# Substitutions in a minibinder against FabG

The target is FabG, the 3-oxoacyl-(acyl-carrier-protein) reductase, from Bacillota: MRTVLITGASKGIGRQATEDFLAAGYNVIANFHTTKMDKSEYPSFQEHIEVIKADVSDYGQVEEMFKKGQVRFGNIDVVINNAAVNYAGLLSRMEEKDWDRIINVNLKGIFNVCKCAVPSMVYRKAGHIINISSMWGITGASCEVAYSVSKAGVIGFTKALAKELAPSNVYVNCVAPGIIQTDMNKAYTQQELEEMIPLGRIGKCRDVSEMLLFLADEKTSFITGQVFSVNGGTVI

The starting binder has 76 residues: DERRRRREQRLGKINLLMTIERFEENGLDGFDEEVYEHLRERARRYIGEDDSPFRERILEALEEMYEEAQEAADDD

Computed backbone of the complex, before any changes:
């Protein structure tokens, strides 16, 4: 039975991925930081889930999370780097502390998690790392400069690490979501949605999670270093 | 080049709407007059007159956010 570690698992894409990986027969190490979650939310999967609080920007907390997860489930076969924070505002008015927080969670957090995960994967000659970027990491976004930088950095990180780990049969890929499951989805008419998104709807968290399941499958042994856009055609 | 212009319009509209969502999610700290005017200009640029009801809804939402941000600042 394979084990997946999912960061930022309490809501959104991370919560959906937790549900879908459990249903697919994985053990899940579900990470959260500020938005609470509890294993009691998964009554049918109590033996297959471990919920761990850790701030991914803090290497020591990530190291402790890996130790706890390994005690519970042994080897960690799949890592999904999903934890992220956002920011909105003009660059000229952004404080350094907010810049640092975005970079430390969205980019250094991936470094922290991978640094903990990679040695075992290399030793075993097996593993999958899947990093969540954004369409803004591809195109950039006004008023979201730091977020865009961090998500572009995730793409570069993915490509470089994939090349480094390929000799060890460890696969590193990236998913770049578009507009996914927002409170704004009820604020727009169908015509407005069709004008914004070619497939005519806002994405669901499962649209992303299905790609995560696909990339985590052992059958995908010829896919590494790639960026997969899941955006309904919004960015081509 | 009409295709490029349509793509720019579509992406600019989406960028604006997601920026609004991020302010709603993170709070209105830093939503000052400069930010407000910037977002209004993006609404006028990326939501054309043919989409006037949609543009009016967005401009109204921005005004409400700005008023809320000003009231919070006055309490400080």
């Amino acid at each position: 039975m394979r084990t997946v570690l999912i960061t930022g698992a309490s809501k959104g894409i991370g919560r959906q991925a937790t549900e879908d990986f459990l249903a697919a027969g994985y053990n899940v190490i579900a990470n959260f930081h500020t938005t609470k979650m509890d294993k009691s939310e998964y009554p049918s999967f109590q033996e297959h889930i471990e919920v761990i609080k850790a701030d991914v920007s803090d290497y020591g907390q990530v190291e402790e999370m890996f130790k706890k997860g390994q005690v519970r489930f042994g080897n960690i076969d799949v890592v999904i780097n999903n934890a992220a924070v956002n920011y909105a505002g003009l660059l000229s008015r952004m404080e350094e502390k907010d810049w640092d927080r975005i970079i430390n969670v969205n980019l250094k957090g991936i470094f922290n998690v991978c640094k903990c995960a990679v040695p075992s994967m290399v030793y075993r000659k097996a593993g999958h790392i899947i990093n969540i970027s954004s369409m803004w990491g591809i195109t950039g976004a006004s008023c979201e400069v730091a977020y865009s930088v961090s998500k572009a950095g995730v793409i570069g990180f993915t490509k470089a690490l994939a090349k480094e780990l390929a000799p060890s049969n460890v696969y590193v890929n990236c998913v770049a979501p578009g507009i996914i499951q927002t409170d704004m989805n009820k604020a727009y008419t169908q015509q407005e949605l069709e004008e914004m998104i070619p497939l005519g709807r806002i994405g669901k968290c499962r649209d992303v999670s299905e790609m995560l399941l696909f990339l985590a499958d052992e059958k995908t042994s010829f896919i590494t270093g790639q960026v997969f856009s899941v955006n309904g055609g919004t960015v081509i | 080049d009409e295709r490029r212009r349509r793509r720019e319009q579509r992406l600019g509209k989406i960028n604006l709407l997601m920026t609004i969502e991020r302010f709603e999610e993170n709070g209105l700290d830093g939503f000052d007059e400069e930010v407000y005017e910037h977002l209004r200009e993006r609404a006028r640029r990326y939501i054309g007159e043919d989409d006037s009801p949609f543009r009016e809804r967005i401009l109204e939402a921005l005004e409400e956010m700005y008023e809320e941000a000003q009231e919070a600042a006055d309490d400080d």

Binder helix 1 lies across a largely hydrophobic target surface formed by W136, I179, M184 and M196. Helix 2 meets target L90 and S142, while helix 3 reaches Y188 and E192. Throughout, residues numbered 86 or higher belong to the target and the rest to the binder.

All structures and binding effects here are computed predictions, not measurements. Each trial modifies the reference, the best design so far, and is compared with it.

## Trial 1: R22Y/F23L

In helix 1, R22 lies against target N86 and forms a salt bridge with E144, while F23 rests on A88. In terms of predicted binding, R22Y/F23L is a large step backward from the reference. Y22 packs along N86, Y87 and A88 but cannot pair with a charge, and L23 only grazes A88. The K13 salt bridge to E195 also disappears. Lost charge pairing and thinner packing could both contribute.

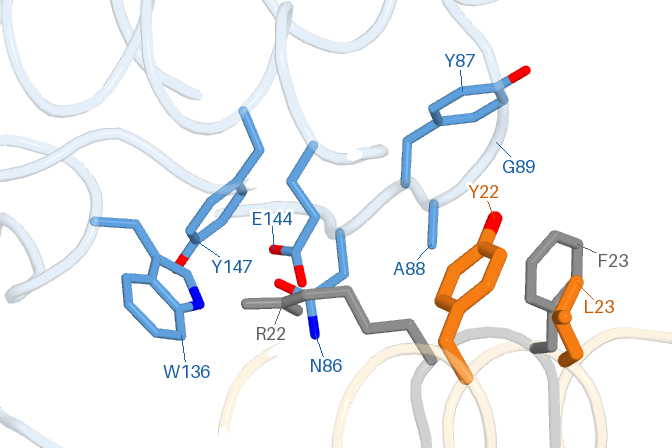
R22Y/F23L near target N86, A88 and E144, with old side chains gray, new ones orange and target residues blue. These views use one predicted model apiece and draw its polar contacts as dashes; only those that persist from model to model count as bonds in the text.

## Trial 2: L11I/E34A

L11 in helix 1 contacts target T234, and E34 in helix 2 touches L90 and pairs with R93. The predicted effect of L11I/E34A on binding is neutral. Both new side chains make only glancing contact, and the salt bridge is gone. It may matter little because binder D32 also pairs with R93 in the reference.

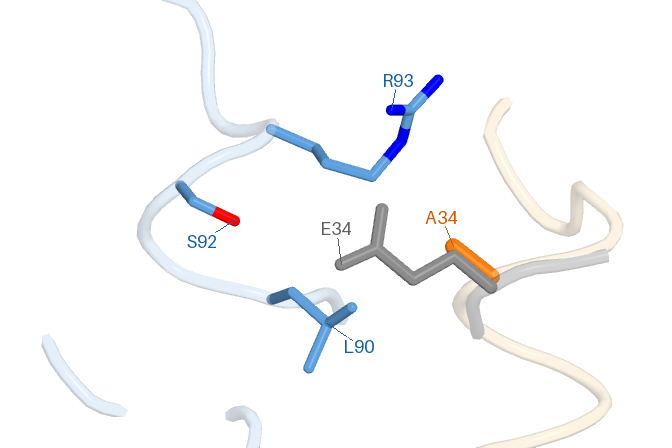
E34A beside target L90, S92 and R93.

## Trial 3: R42M

R42 in helix 2 hydrogen-bonds to target S142. Per the model, R42M probably boosts affinity for the target, and the variant becomes the reference. M42 packs against S142, while binder M18 gains contact with M184 and F54 with M196. Methionine may fit here because it offers a flexible chain without the cost of stripping water from a charge.

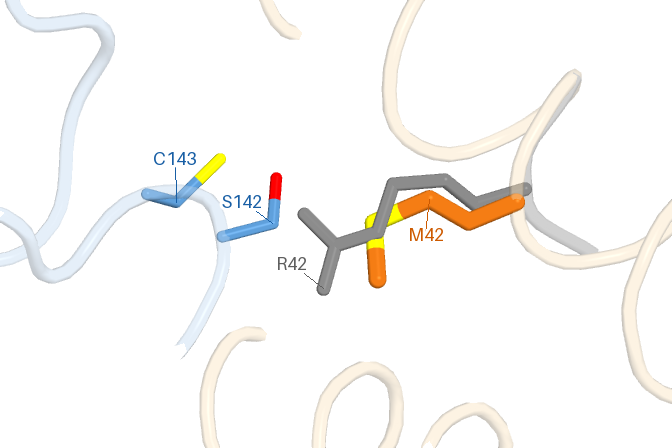
R42M beside target S142 and C143.

## Trial 4: R10Q/N26S

In helix 1, R10 leans on target M196 and N26 hydrogen-bonds to N86. Grafting R10Q/N26S onto the reference leaves its predicted grip on the target about the same. Q10 keeps the packing and hydrogen-bonds to the backbone of M196 and T234. S26 loses steady contact, but binder R22 now bonds to N86, which may compensate.

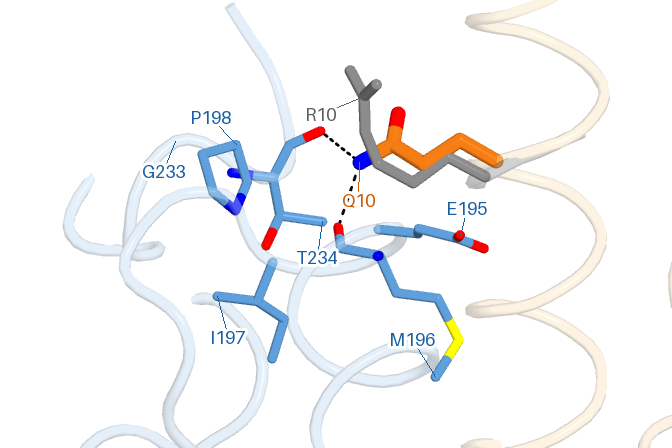
R10Q near target E195, M196 and T234.

## Trial 5: L17Q/I20E

L17 in helix 1 nestles among target M184, Y188 and M196, whereas nearby I20 has no consistent partner. Owing to L17Q/I20E, the modelled complex weakens. Q17 retains M184 and hydrogen-bonds to Y188 but loses M196, and E20 forms a salt bridge with K186. The new polar interactions plausibly fail to repay the loss of leucine from a hydrophobic patch, although the substitutions are not tested separately.

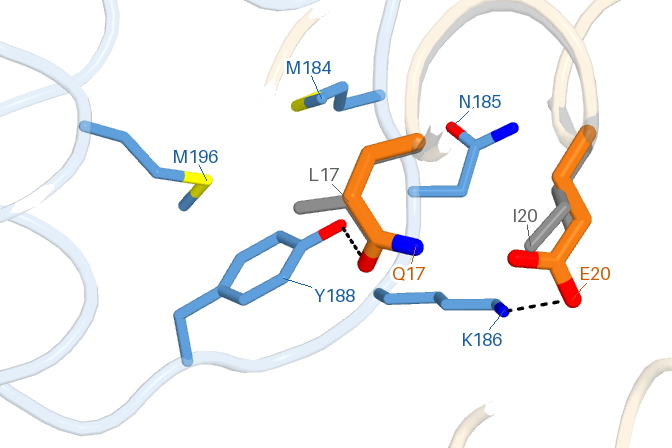
L17Q/I20E near target M184, K186, Y188 and M196.

## Trial 6: F23Y

The F23 ring in helix 1 covers target A88. Modelled in complex with the target, the F23Y variant is seemingly no different as a binder. Tyrosine keeps the contact with A88, suggesting that the ring does the packing and the added hydroxyl is simply tolerated.

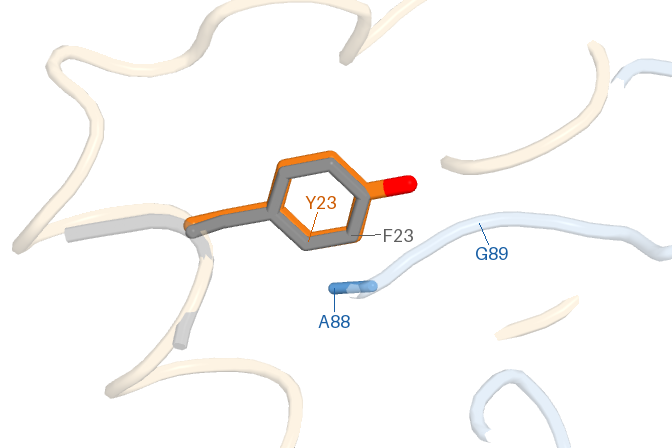
F23Y beside target A88 and G89.

## Trial 7: R4E

R4, near the start of helix 1, makes no lasting contact with the target. In terms of predicted binding, R4E is neither a gain nor a loss relative to the reference. E4 also stays clear of the target, which probably explains why reversing the charge matters so little.

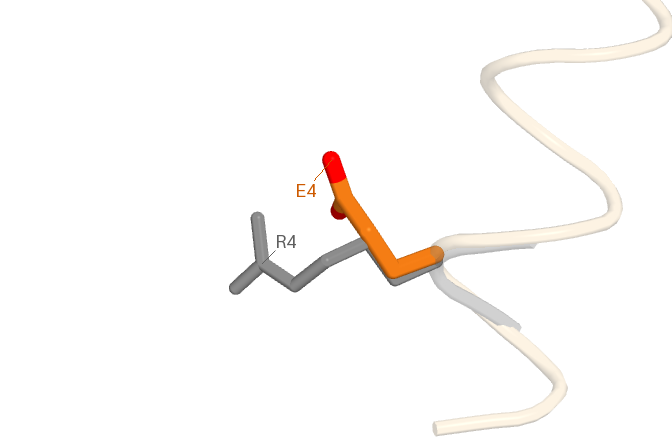
R4E, with no target residue close enough to be drawn.

## Trial 8: F54N

F54 in helix 3 packs against target A187, Y188, E192 and M196. The predicted effect of F54N on binding is negative. N54 gives up that packing for a hydrogen bond to E192. A small amide is likely a poor replacement for a broad nonpolar surface, especially as water competes for its hydrogen bonds.

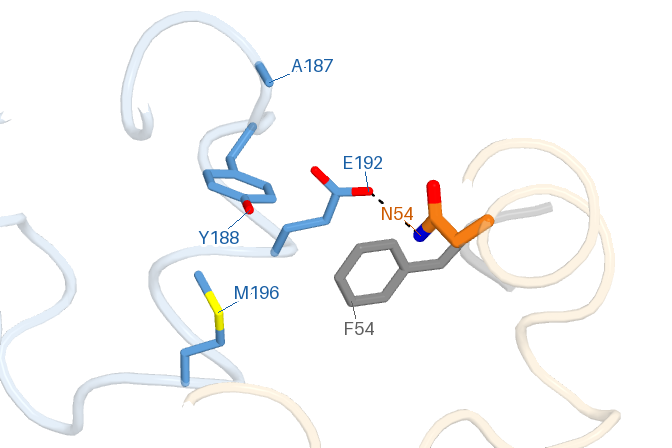
F54N among target A187, Y188, E192 and M196.

## Trial 9: V35Y/F54Y

V35 in helix 2 touches target L90, and F54 occupies the site beside Y188 and E192. Per the model, V35Y/F54Y probably lowers affinity for the target sharply. No reliable bound arrangement emerges, so there are no contacts to explain the result. Tyrosine could crowd the space that valine filled, or its hydroxyl could be unwelcome at position 54.

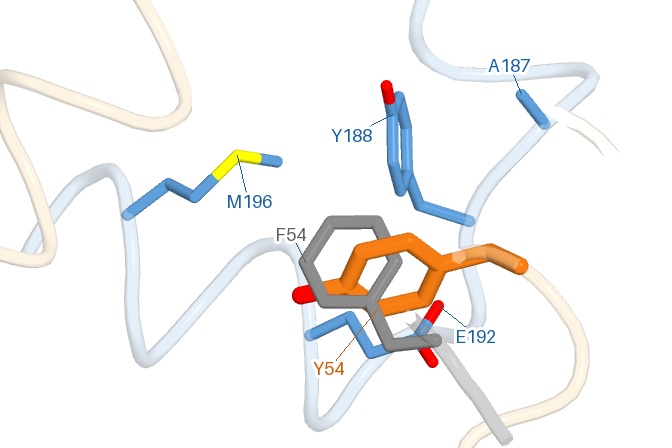
F54Y at the site formed by target A187, Y188, E192 and M196.

## Trial 10: E21S/L39I

E21 in helix 1 hydrogen-bonds to target T182, while L39 in helix 2 just brushes C143. Grafting E21S/L39I onto the reference leaves its predicted hold essentially unchanged. S21 bonds to the backbone of D183 and N185, and I39 has no steady contact. One polar attachment to this target loop seems to replace another.

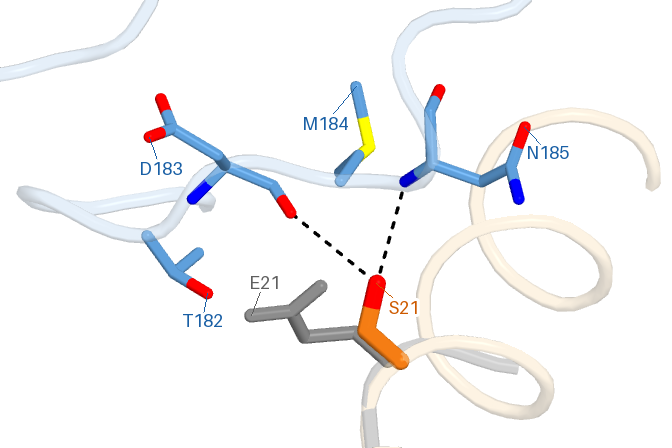
E21S beside target T182, D183, M184 and N185.

## Trial 11: F54M

The reference still has F54 against target A187, Y188, E192 and M196. With F54M, the modelled complex holds about as well as before. M54 keeps contact with E192 and M196, though not with the other two. Set beside F54N, this suggests that the position needs nonpolar bulk, which need not be aromatic.

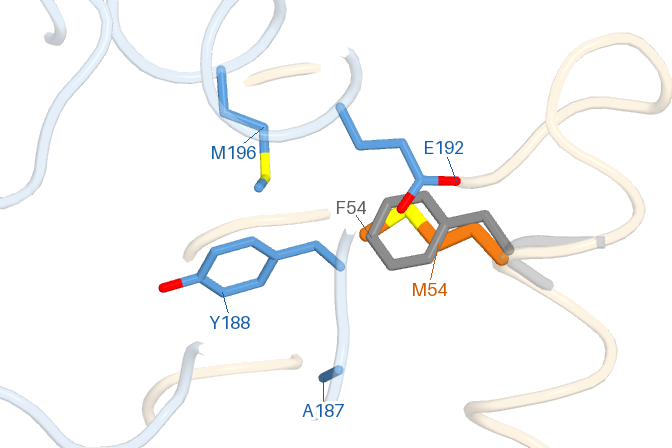
F54M among target A187, Y188, E192 and M196.

## Trial 12: K13M

K13 in helix 1 lies against target M196. The modelled K13M variant appears to bind much like the reference. M13 packs on both E195 and M196, while several contacts farther along the helix slip. Methionine presumably stands in for the hydrocarbon stem of lysine, whose charge seems dispensable.

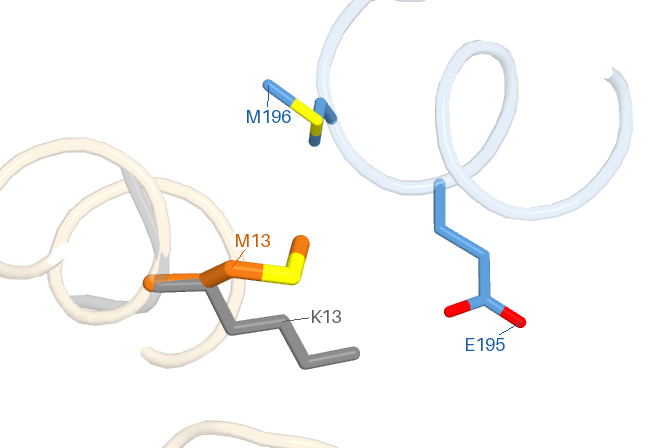
K13M beside target E195 and M196.

## Trial 13: L11T/N15S

In helix 1, L11 contacts target T234, and N15 fits against W136, A141 and S142, hydrogen-bonding to the S142 backbone. In terms of predicted binding, L11T/N15S is a major step backward. T11 only skims the target. S15 keeps the hydrogen bond and the W136 contact but no longer packs on A141 or S142. Since I11 is tolerated in trial 2 with similarly slight contact, suspicion falls on the shortened side chain at position 15, though T11 may contribute.

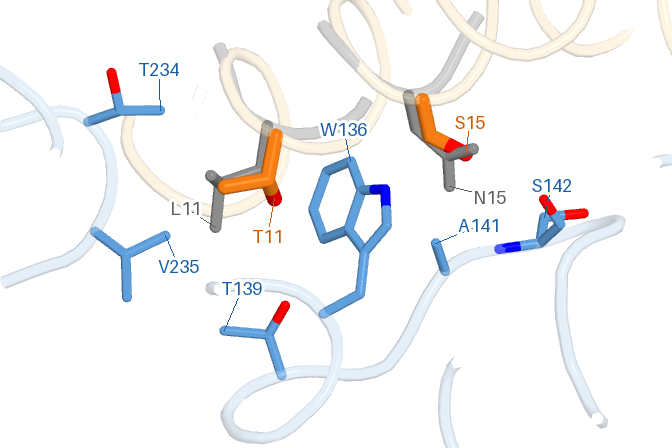
L11T/N15S near target W136, A141, S142 and T234.

## Trial 14: E21A/A61I

E21 in helix 1 hydrogen-bonds to target T182, and A61 in helix 3 has no regular target contact. The predicted effect of E21A/A61I on binding is positive, and this variant becomes the reference, retaining R42M.

A21 packs on M184, and I61 lightly touches N185 and A187. Binder I14 now reaches M184, M18 reaches D183, and L17 forms a backbone-to-backbone hydrogen bond with N185, although some packing on I179, Y188 and M196 is lost. A small nonpolar residue may let the target loop settle against helix 1. Removing glutamate in trial 10 brings no gain, however, so the benefit could lie in alanine itself, in I61 or in the pair.

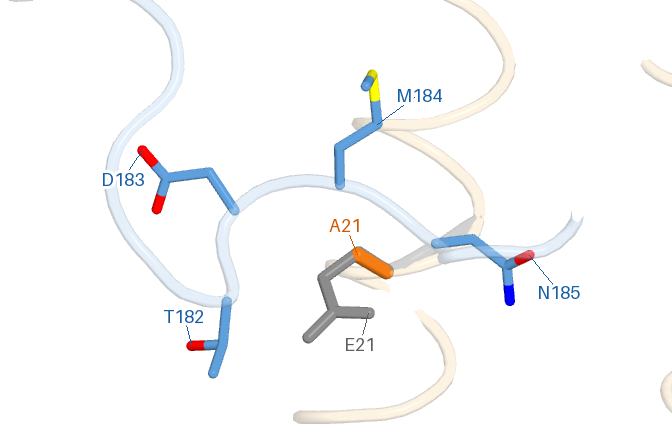
E21A beside target T182, D183, M184 and N185.

## Trial 15: H38Y/I58V

H38 in helix 2 rests on target L90 and hydrogen-bonds to S142, while I58 in helix 3 grazes A187. Per the model, H38Y/I58V probably does not alter affinity for the target. Y38 preserves both interactions and adds contact with C143, and V58 remains marginal. Either ring, carrying a polar group, seems able to span L90 and S142.

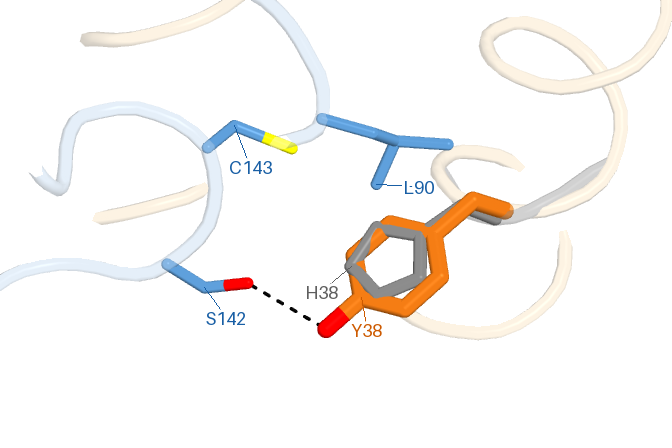
H38Y near target L90, S142 and C143.

## Trial 16: E24Q

E24 in helix 1 hydrogen-bonds to target N185. Introducing E24Q into the reference leaves its predicted grip much as it was. Q24 makes a hydrogen bond to the same residue, so this neutral partner apparently does not require a negative charge.

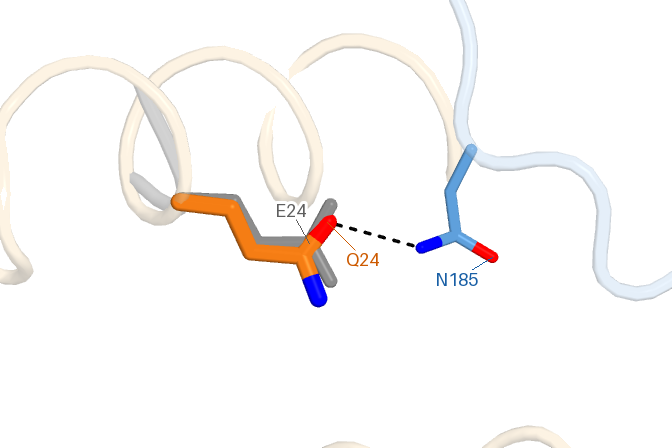
E24Q beside target N185.

## Trial 17: M18L/R57Y

M18 in helix 1 reaches target M135, W136, D183 and M184. R57 in helix 3 hydrogen-bonds to the A187 backbone and forms a salt bridge with E192. Owing to M18L/R57Y, the complex is predicted to weaken. L18 packs only on I179, and Y57 trades the polar interactions for contact with Y188. The backbone bond between L17 and N185 also goes. Leucine's shorter reach and the loss of arginine's charge are both plausible causes.

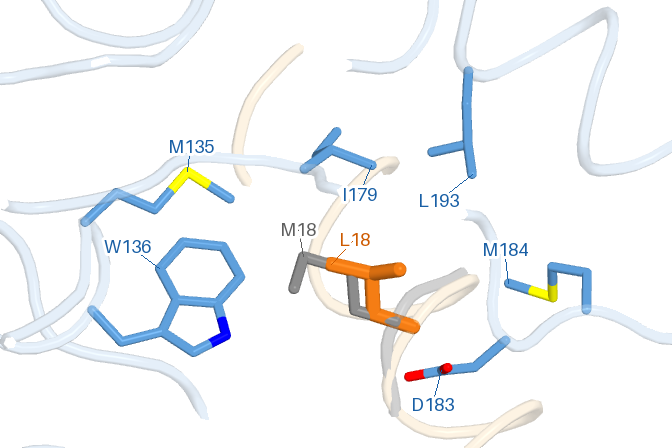
M18L near target M135, W136, I179 and M184.

## Trial 18: R22N/R57Y

R22 in helix 1 now lies along target N86 and A88, and R57 again engages A187 and E192. In the modelled complex, the R22N/R57Y variant is seemingly a weaker binder. N22 keeps the packing and adds a hydrogen bond to the Y87 backbone, but Y57 scarcely reaches A187. As in trial 17, binder I14 loses M184 and L17 loses its bond to N185. This shared pattern suggests that R57 steadies the target loop, although R57Y is never tested alone.

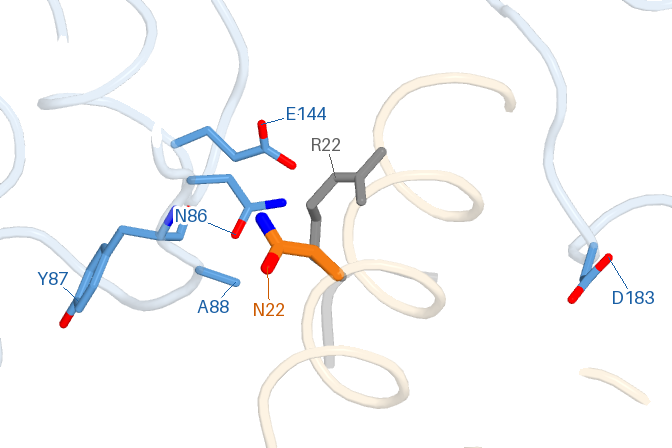
R22N near target N86, Y87, A88 and E144.

## The resulting design

The best design is that of trial 14, carrying E21A/R42M/A61I. It is predicted to bind far better than the starting design, and its interface is modelled with confidence.

Its sequence is: DERRRRREQRLGKINLLMTIARFEENGLDGFDEEVYEHLREMARRYIGEDDSPFRERILEILEEMYEEAQEAADDD

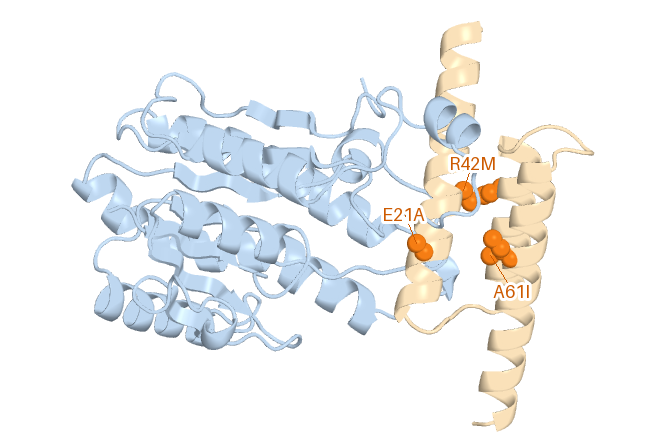
The final complex, with the target pale blue, the binder pale orange and the substituted side chains as orange spheres.

## What this target wants from a binder

The predictions favor a hydrophobic face on helix 1, with binder I14, L17 and M18 together covering target W136, M184 and M196, and N15 fitted against A141 and S142. They also favor methionine over arginine at position 42, and alanine at 21 paired with isoleucine at 61.

Around this core, binder position 54 appears to need a large nonpolar side chain, either phenylalanine or methionine. Positions 23 and 38 accept alternative aromatic rings, and position 24 accepts an acid or an amide. R57 seems worth keeping for its bonds to target A187 and E192, whereas the charges at binder positions 4, 10, 13 and 34 look dispensable.

The predictions argue against asparagine at 54 and against the pairs R22Y/F23L, L17Q/I20E, L11T/N15S and V35Y/F54Y, as well as both pairs containing R57Y. In these models, a new hydrogen bond or salt bridge is generally poor compensation for giving up well-fitted hydrophobic packing.